Mutating a minibinder against a halobacterial Fido protein

The target was a Fido domain-containing protein from Halobacteria, possibly one domain of it: MVDVEEFLTESNAIEDVHSECAFTDSFDAWTYLRQQRKLTHDVLQVAHEHILKNRQPEIAGHYRDIHVQIGGRRPPSPEVVKLAMTDLLEWRPMDPVRAVEWHIAFERIHPFADGNGRIGRLVYLWHCVEHLDAEPILWRATDREGYYALFDSEISIPDSPDHGTDL

The starting design was an 89-residue minibinder: MFRKFDPDNADSLIEFLEEAGPDDFRRAFFQVLDFIFENDNEENLKKLAKFIKKTPLFPEEQKKRFLKIFEIVLEALEDDDDDDDEDEQ

Predicted complex (target, then binder):
């Protein structure tokens, strides 16, 4: 059985967020999200609002309207965010590996001005627990570098499905 | 399992997409998005857009969104070039 409280605590700690109030906000977002049948724009934005309303009310629950840059990459311009998120939200990961790929894709779109890490990990937890009945990977703040390695700067095109890995 | 993608050439991505089956659809989708976001070569973007327009790989609504994204990105690149000319009024 997954320990949701531990998952959310570590998710906040990856962002250097440690307060009990921030944990309560994350847990409220989880409680809201697990009641939902589908992940829609509105559902995602409400979950984000729960996470950020007490610390950053001006951005809580709203896709960004600013350009951002993450680790030398440039996520899409604000006018593209909703189009890209529409495509992502139509995808249902069919296994835990695909749930991680969904998480990576979400972070590359980077739809919010802040809180993308916490909301992205919350949705990953939701895919694993509520859709897949699978144990999530518990990403810990003490191994932040291992977690960040998921967001490799290079994009790989797999070989033919019938062929082995090139390398 | 992954091969390094050539960001300077759309042909590798197009070849992958031509060989992708339904099980690879999701990876194909995000590979296209990443290429769009990381590439500012107008010729490569136009080549990929032509392929996306014709391919049966993606549902029509997803194609429309991709093509809209291409339109936004290509207009931004063309406006930079045209802005230099349009300073003349």
């Amino acid at each position: 059985m997954v320990d949701v409280e531990e998952f959310l605590t570590e998710s906040n700690a990856i962002e250097d967020v440690h307060s009990e109030c921030a944990f309560t906000d994350s847990f409220d977002a989880w409680t809201y999200l697990r009641q939902q049948r589908k992940l829609t724009h509105d559902v995602l934005q409400v979950a984000h609002e729960h996470i950020l309303k007490n610390r950053q009310p001006e951005i809580a629950g709203h896709y960004r309207d600013i350009h951002v840059q993450i680790g030398g990459r440039r996520p899409p311009s604000p006018e593209v965010v909703k189009l890209a998120m529409t495509d992502l939200l139509e995808w249902r990961p069919m296994d835990p590996v695909r749930a991680v790929e969904w998480h990576i894709a979400f972070e590359r779109i980077h739809p919010f001005a802040d809180g993308n890490g916490r909301i992205g990990r919350l949705v990953y937890l939701w895919h694993c627990v509520e859709h897949l009945d699978a144990e999530p990977i518990l990403w810990r703040a003490t191994d932040r570098e291992g977690y960040y390695a998921l967001f490799d700067s290079e994009i790989s095109i797999p070989d033919s499905p019938d062929h082995g890995t090139d390398l | 399992m992954f091969r390094k993608f050539d960001p300077d050439n759309a042909d590798s991505l197009i070849e992958f997409l031509e060989e992708a089956g339904p099980d690879d659809f999701r990876r194909a989708f995000f590979q296209v998005l990443d290429f769009i976001f990381e590439n500012d070569n107008e010729e490569n973007l136009k080549k990929l857009a032509k392929f996306i327009k014709k391919t049966p790989l993606f549902p029509e609504e997803q194609k429309k969104r991709f093509l809209k994204i291409f339109e936004i990105v290509l207009e931004a690149l063309e406006d930079d070039d045209d802005d230099d000319d349009e300073d003349e009024q």

The site was largely helical, with nonpolar target residues such as V80, L83, L88 and W91 among the charged R73, D87, E90 and R108. The binder met it mainly through its second and fourth helices. All structures and changes in binding described here came from computation, not experiment. Each step mutated the current lead, initially the starting design, and was compared with it.

Step 1, R3->F, ranked about the same and was not kept. In the binder's N-terminal loop, R3 had only grazed target I155 and I157. The phenylalanine found no lasting partner, and the binder's neighbouring K4 lost its packing on target E154, so neither contact seemed to matter much.

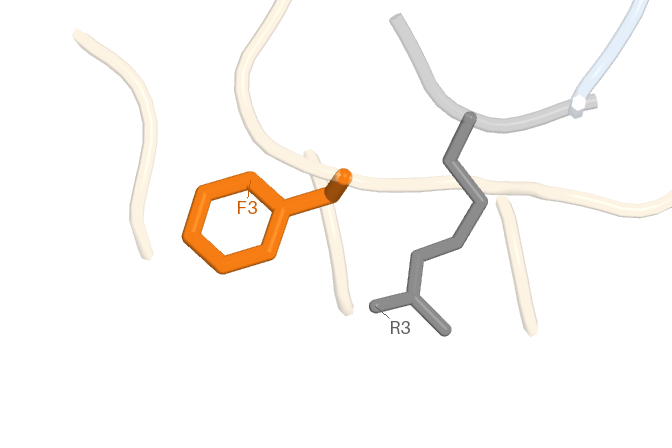
R3->F with the old binder laid onto the new pose, the old side chain gray and the new one orange; target residues, blue in these close-ups, are too distant to appear. Dashes in these pictures mark polar contacts in a single prediction; a bond that most other predictions lack is treated as absent in the text.

In step 2, I72->N ranked far lower and was dropped. From the fourth helix, the isoleucine had packed against target E79 and V80; with asparagine, the binder could not be placed reliably. A polar amide was probably a poor cover for the valine's nonpolar surface.

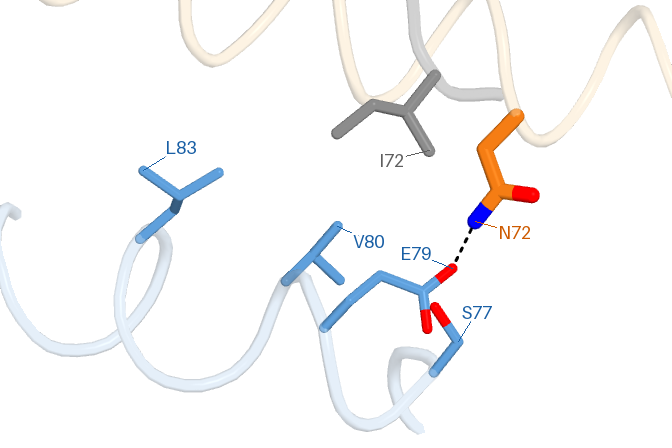
I72->N beside target S77, E79, V80 and L83.

Step 3 combined Q31->F with R65->H and was predicted to diminish binding, so the lead stood. Binder Q31, in the second helix, had no regular target contact, whereas R65, in the fourth, packed on target T86 and D87 and formed salt bridges with D87 and E90. The variant's pose was uncertain. A shorter, mostly neutral histidine would struggle to replace those bridges, though the mutations' effects could not be separated.

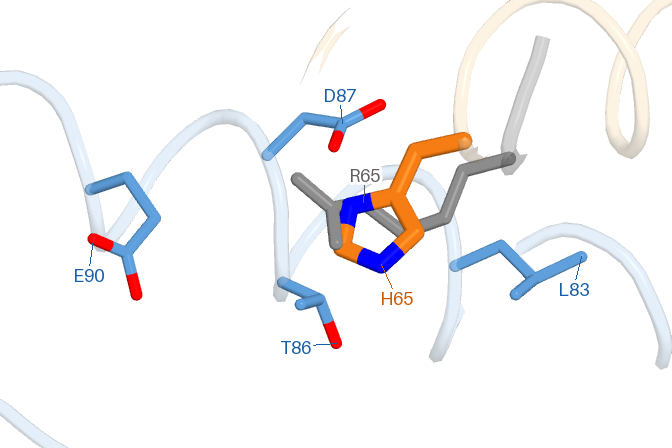
R65->H beside target L83, T86, D87 and E90.

Step 4, R3->Y with K68->D, scored far below the lead and was discarded. Binder R3 had been peripheral, while K68 in the fourth helix had rested on target L83. No dependable pose emerged. Aspartate lacks lysine's long hydrocarbon stretch and brings negative charge toward an acidic target helix, a plausible cause, but it was not tested alone.

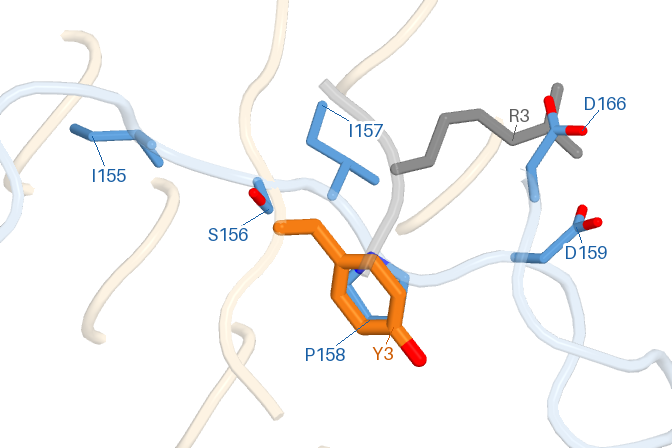
R3->Y, with the variant laid onto the earlier pose, near target I155, S156, I157, P158, D159 and D166.

Step 5, Q31->S, left predicted binding essentially unchanged and was not adopted. Neither side chain held a contact with the target. Binder K4 again came away from target E154 without evident cost.

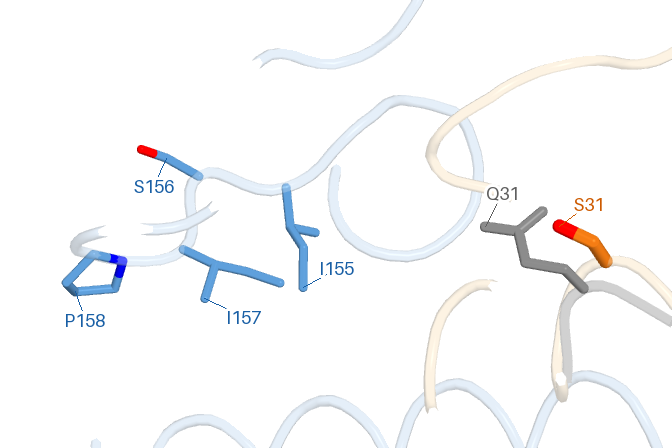
Q31->S near target I155, S156, I157 and P158.

With R65->K in step 6, predicted binding was much weaker, and the lead stayed. The arginine's packing and its bridges to target D87 and E90 gave way to an unresolved pose. Since lysine is also positive, charge alone was evidently insufficient. Arginine's longer reach and flat guanidinium group, which donates hydrogen bonds in several directions, probably let it span the acids.

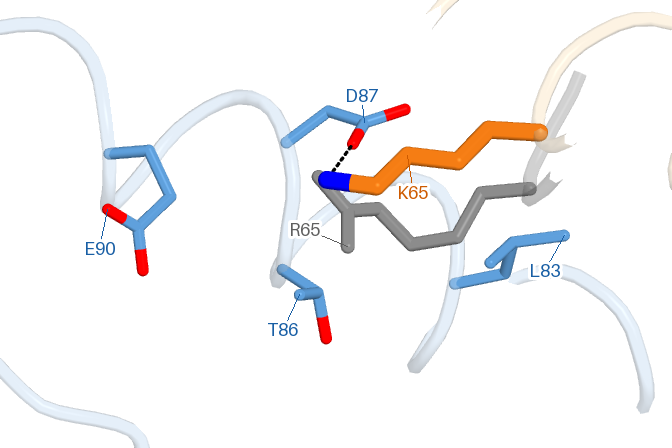
R65->K beside target L83, T86, D87 and E90.

Step 7, R26->Y, ranked better and became the current lead. This second-helix position packed on target W91 both before and after, and binder F37 gained packing on target R108. An aromatic ring may have suited the tryptophan's broad face better than a flexible, charged chain did.

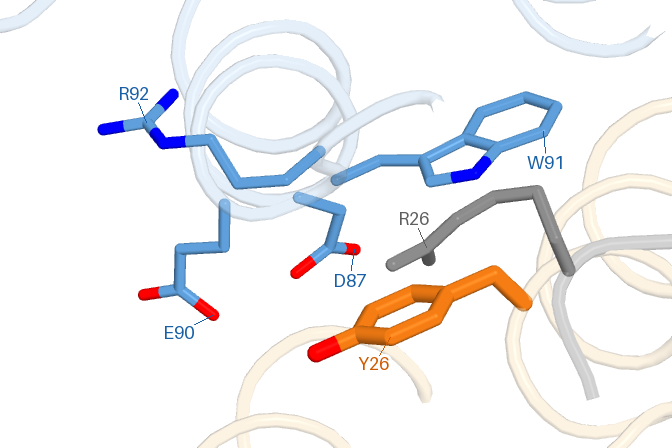
R26->Y beside target D87, E90, W91 and R92.

R65->W, in step 8, was predicted to diminish binding sharply and was set aside. In the new lead, R65 lay along target L83 as well as T86 and D87, still bridging D87 and E90. The tryptophan variant had no trustworthy pose. Its ring offered packing surface but no charge to answer the acids, a likely reason for the loss.

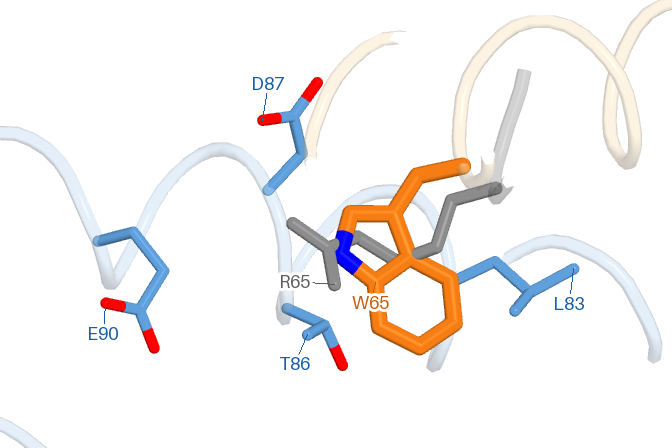
R65->W beside target L83, T86, D87 and E90.

Step 9 paired R3->I with R65->Y and ranked far worse, leaving the lead in place. The prediction settled on no clear binding mode. Binder R3 had only skimmed target I155 and I157, so suspicion fell on the loss of R65's bridges to target D87 and E90, though this pair could not establish that.

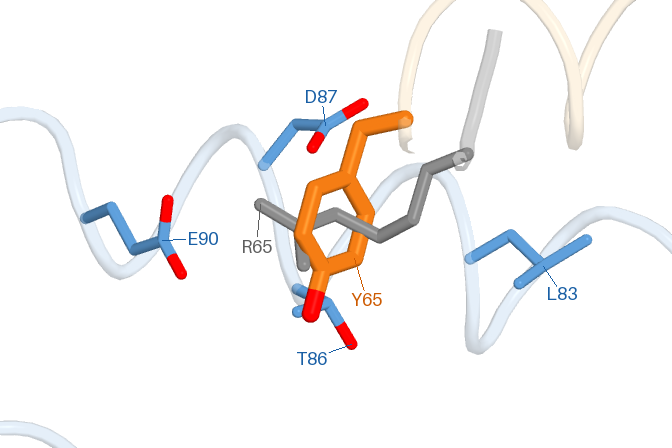
R65->Y, with the variant laid onto the earlier pose, beside target L83, T86, D87 and E90.

Step 10, F29->Y with A76->E, was predicted to boost binding, and both mutations entered the current lead. In the second helix, Y29 kept the phenylalanine's packing on target D87 and added a hydrogen bond to it, as a hydroxyl beside a carboxylate readily can. In the fourth helix, A76 had lacked a steady partner, but the longer E76 hydrogen-bonded to target S77. The pose also shifted, and the gain could not be assigned to either mutation.

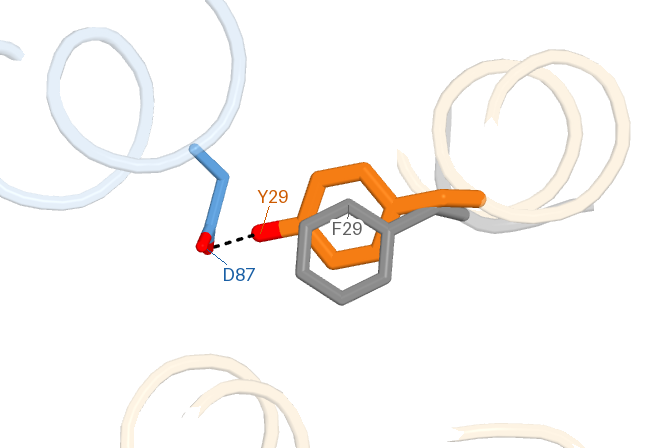
F29->Y beside target D87.

In step 11, R65->A scored far below the lead and was not retained. Where arginine had packed on target L83, T86 and D87 and bridged D87 and E90, alanine merely brushed D87. The binder moved, and its R27 lost a salt bridge to target E101, suggesting that R65 helped position the wider interface.

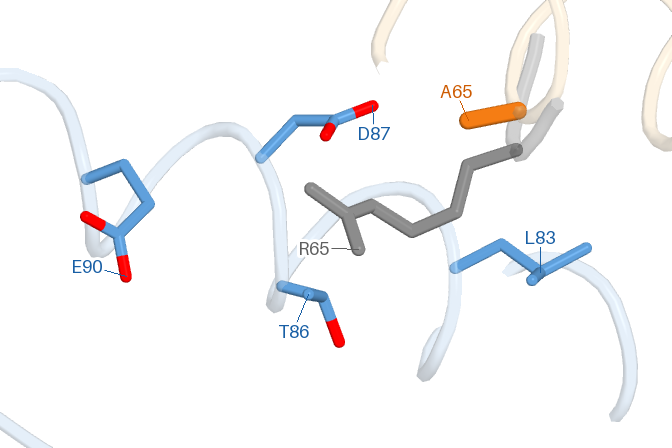
R65->A beside target L83, T86, D87 and E90.

Step 12, E76->Q, ranked level with the lead, which kept its glutamate. Glutamine preserved the hydrogen bond to target S77, so a negative charge appeared unnecessary here.

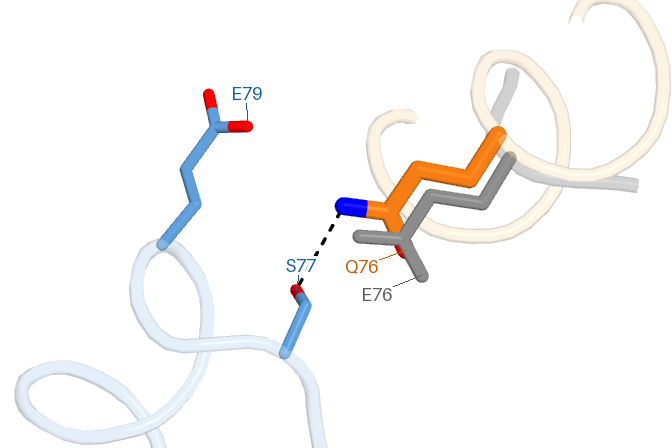
E76->Q beside target S77 and E79.

For step 13, F2->L with R65->L, predicted binding was far weaker, and neither was kept. In the binder's N-terminal loop, F2 had packed on target E101, I104 and A105, while the smaller L2 held no contact. Binder L65 still packed on target D87 but could form no salt bridges, and the pose changed. Both losses may have contributed.

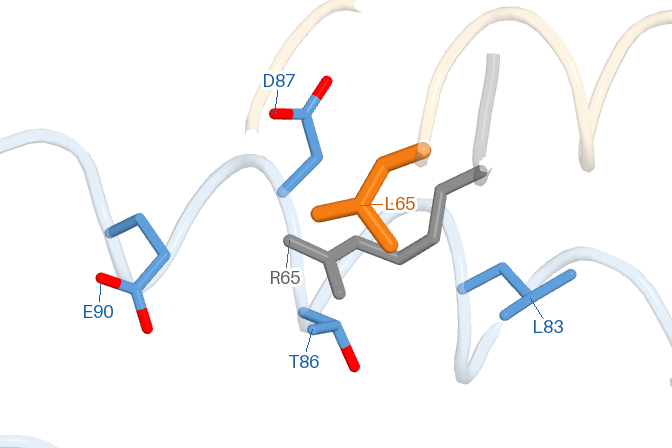
R65->L beside target L83, T86, D87 and E90.

Step 14, Y26->F, ranked higher and took over as the current lead. The tyrosine had packed on target W91; in a shifted pose, phenylalanine packed on D87 and E90 as well. Removing the hydroxyl, which had no identified hydrogen-bond partner on the target, may have let the ring settle more closely.

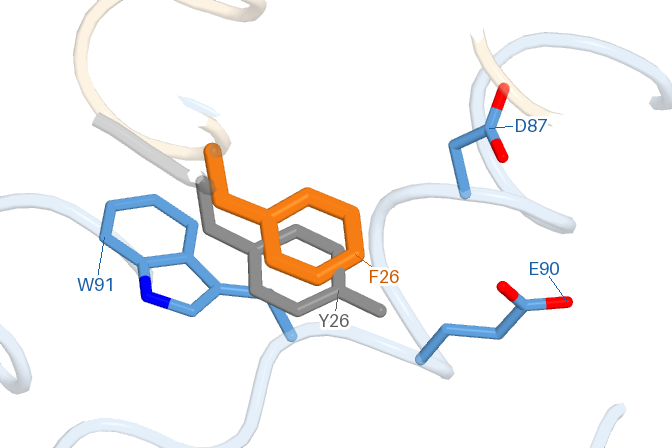
Y26->F beside target D87, E90 and W91.

Step 15, D24->S, ranked worse and was left out. Binder D24, in the loop before the second helix, had formed a salt bridge with target R98, and neutral serine made no steady contact. Binder R27, F37 and I69 lost packing on target R98, R108 and A84, respectively, while binder K4 came near the like-charged target R73. The aspartate had probably secured this edge, perhaps also offsetting repulsion between binder R27 and target R98.

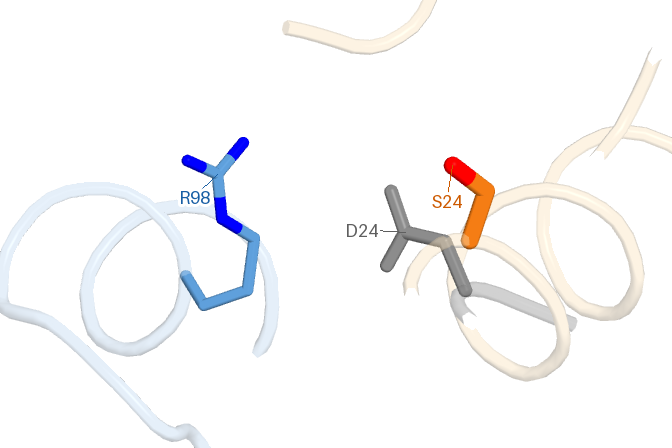
D24->S beside target R98.

The best design overall came from step 14 and carried R26->F, F29->Y and A76->E. It ranked far above the start, with a confidently predicted interface: MFRKFDPDNADSLIEFLEEAGPDDFFRAYFQVLDFIFENDNEENLKKLAKFIKKTPLFPEEQKKRFLKIFEIVLEELEDDDDDDDEDEQ

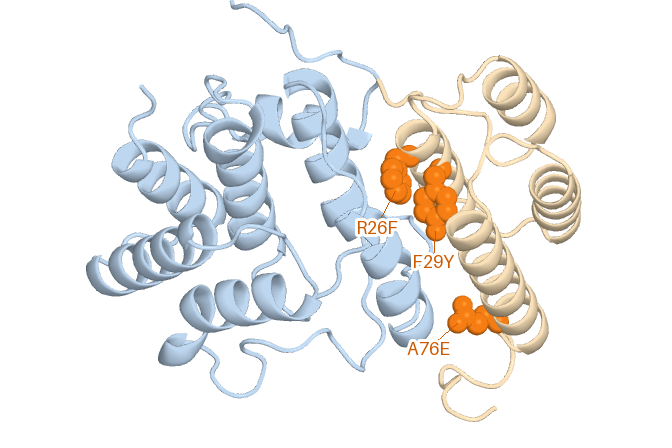
The final complex, with the target pale blue, the binder pale orange and side chains differing from the start as orange spheres.

For this target, the predictions favored arginine at binder position 65, facing target D87 and E90; lysine, tryptophan and alanine each ranked far lower, and every paired mutation replacing it also lost ground. They favored nonpolar isoleucine at binder 72 against target V80, an aromatic ring at binder 26 against target W91, with phenylalanine ahead of tyrosine, and aspartate at binder 24 opposite target R98. Binder Y29 and E76, hydrogen-bonding to target D87 and S77, were favored as a pair, with glutamine serving about as well at 76.

Binder F30, F37 and I69 supplied further packing, and D34 and E38 paired with the target's arginines, but none was varied. The case for keeping binder F2 and K68 rested on combined mutations, while R3->F and Q31->S made little difference. The predictions argued most clearly against replacing the binder's R65, putting a small polar residue at its position 72, or neutralizing its D24.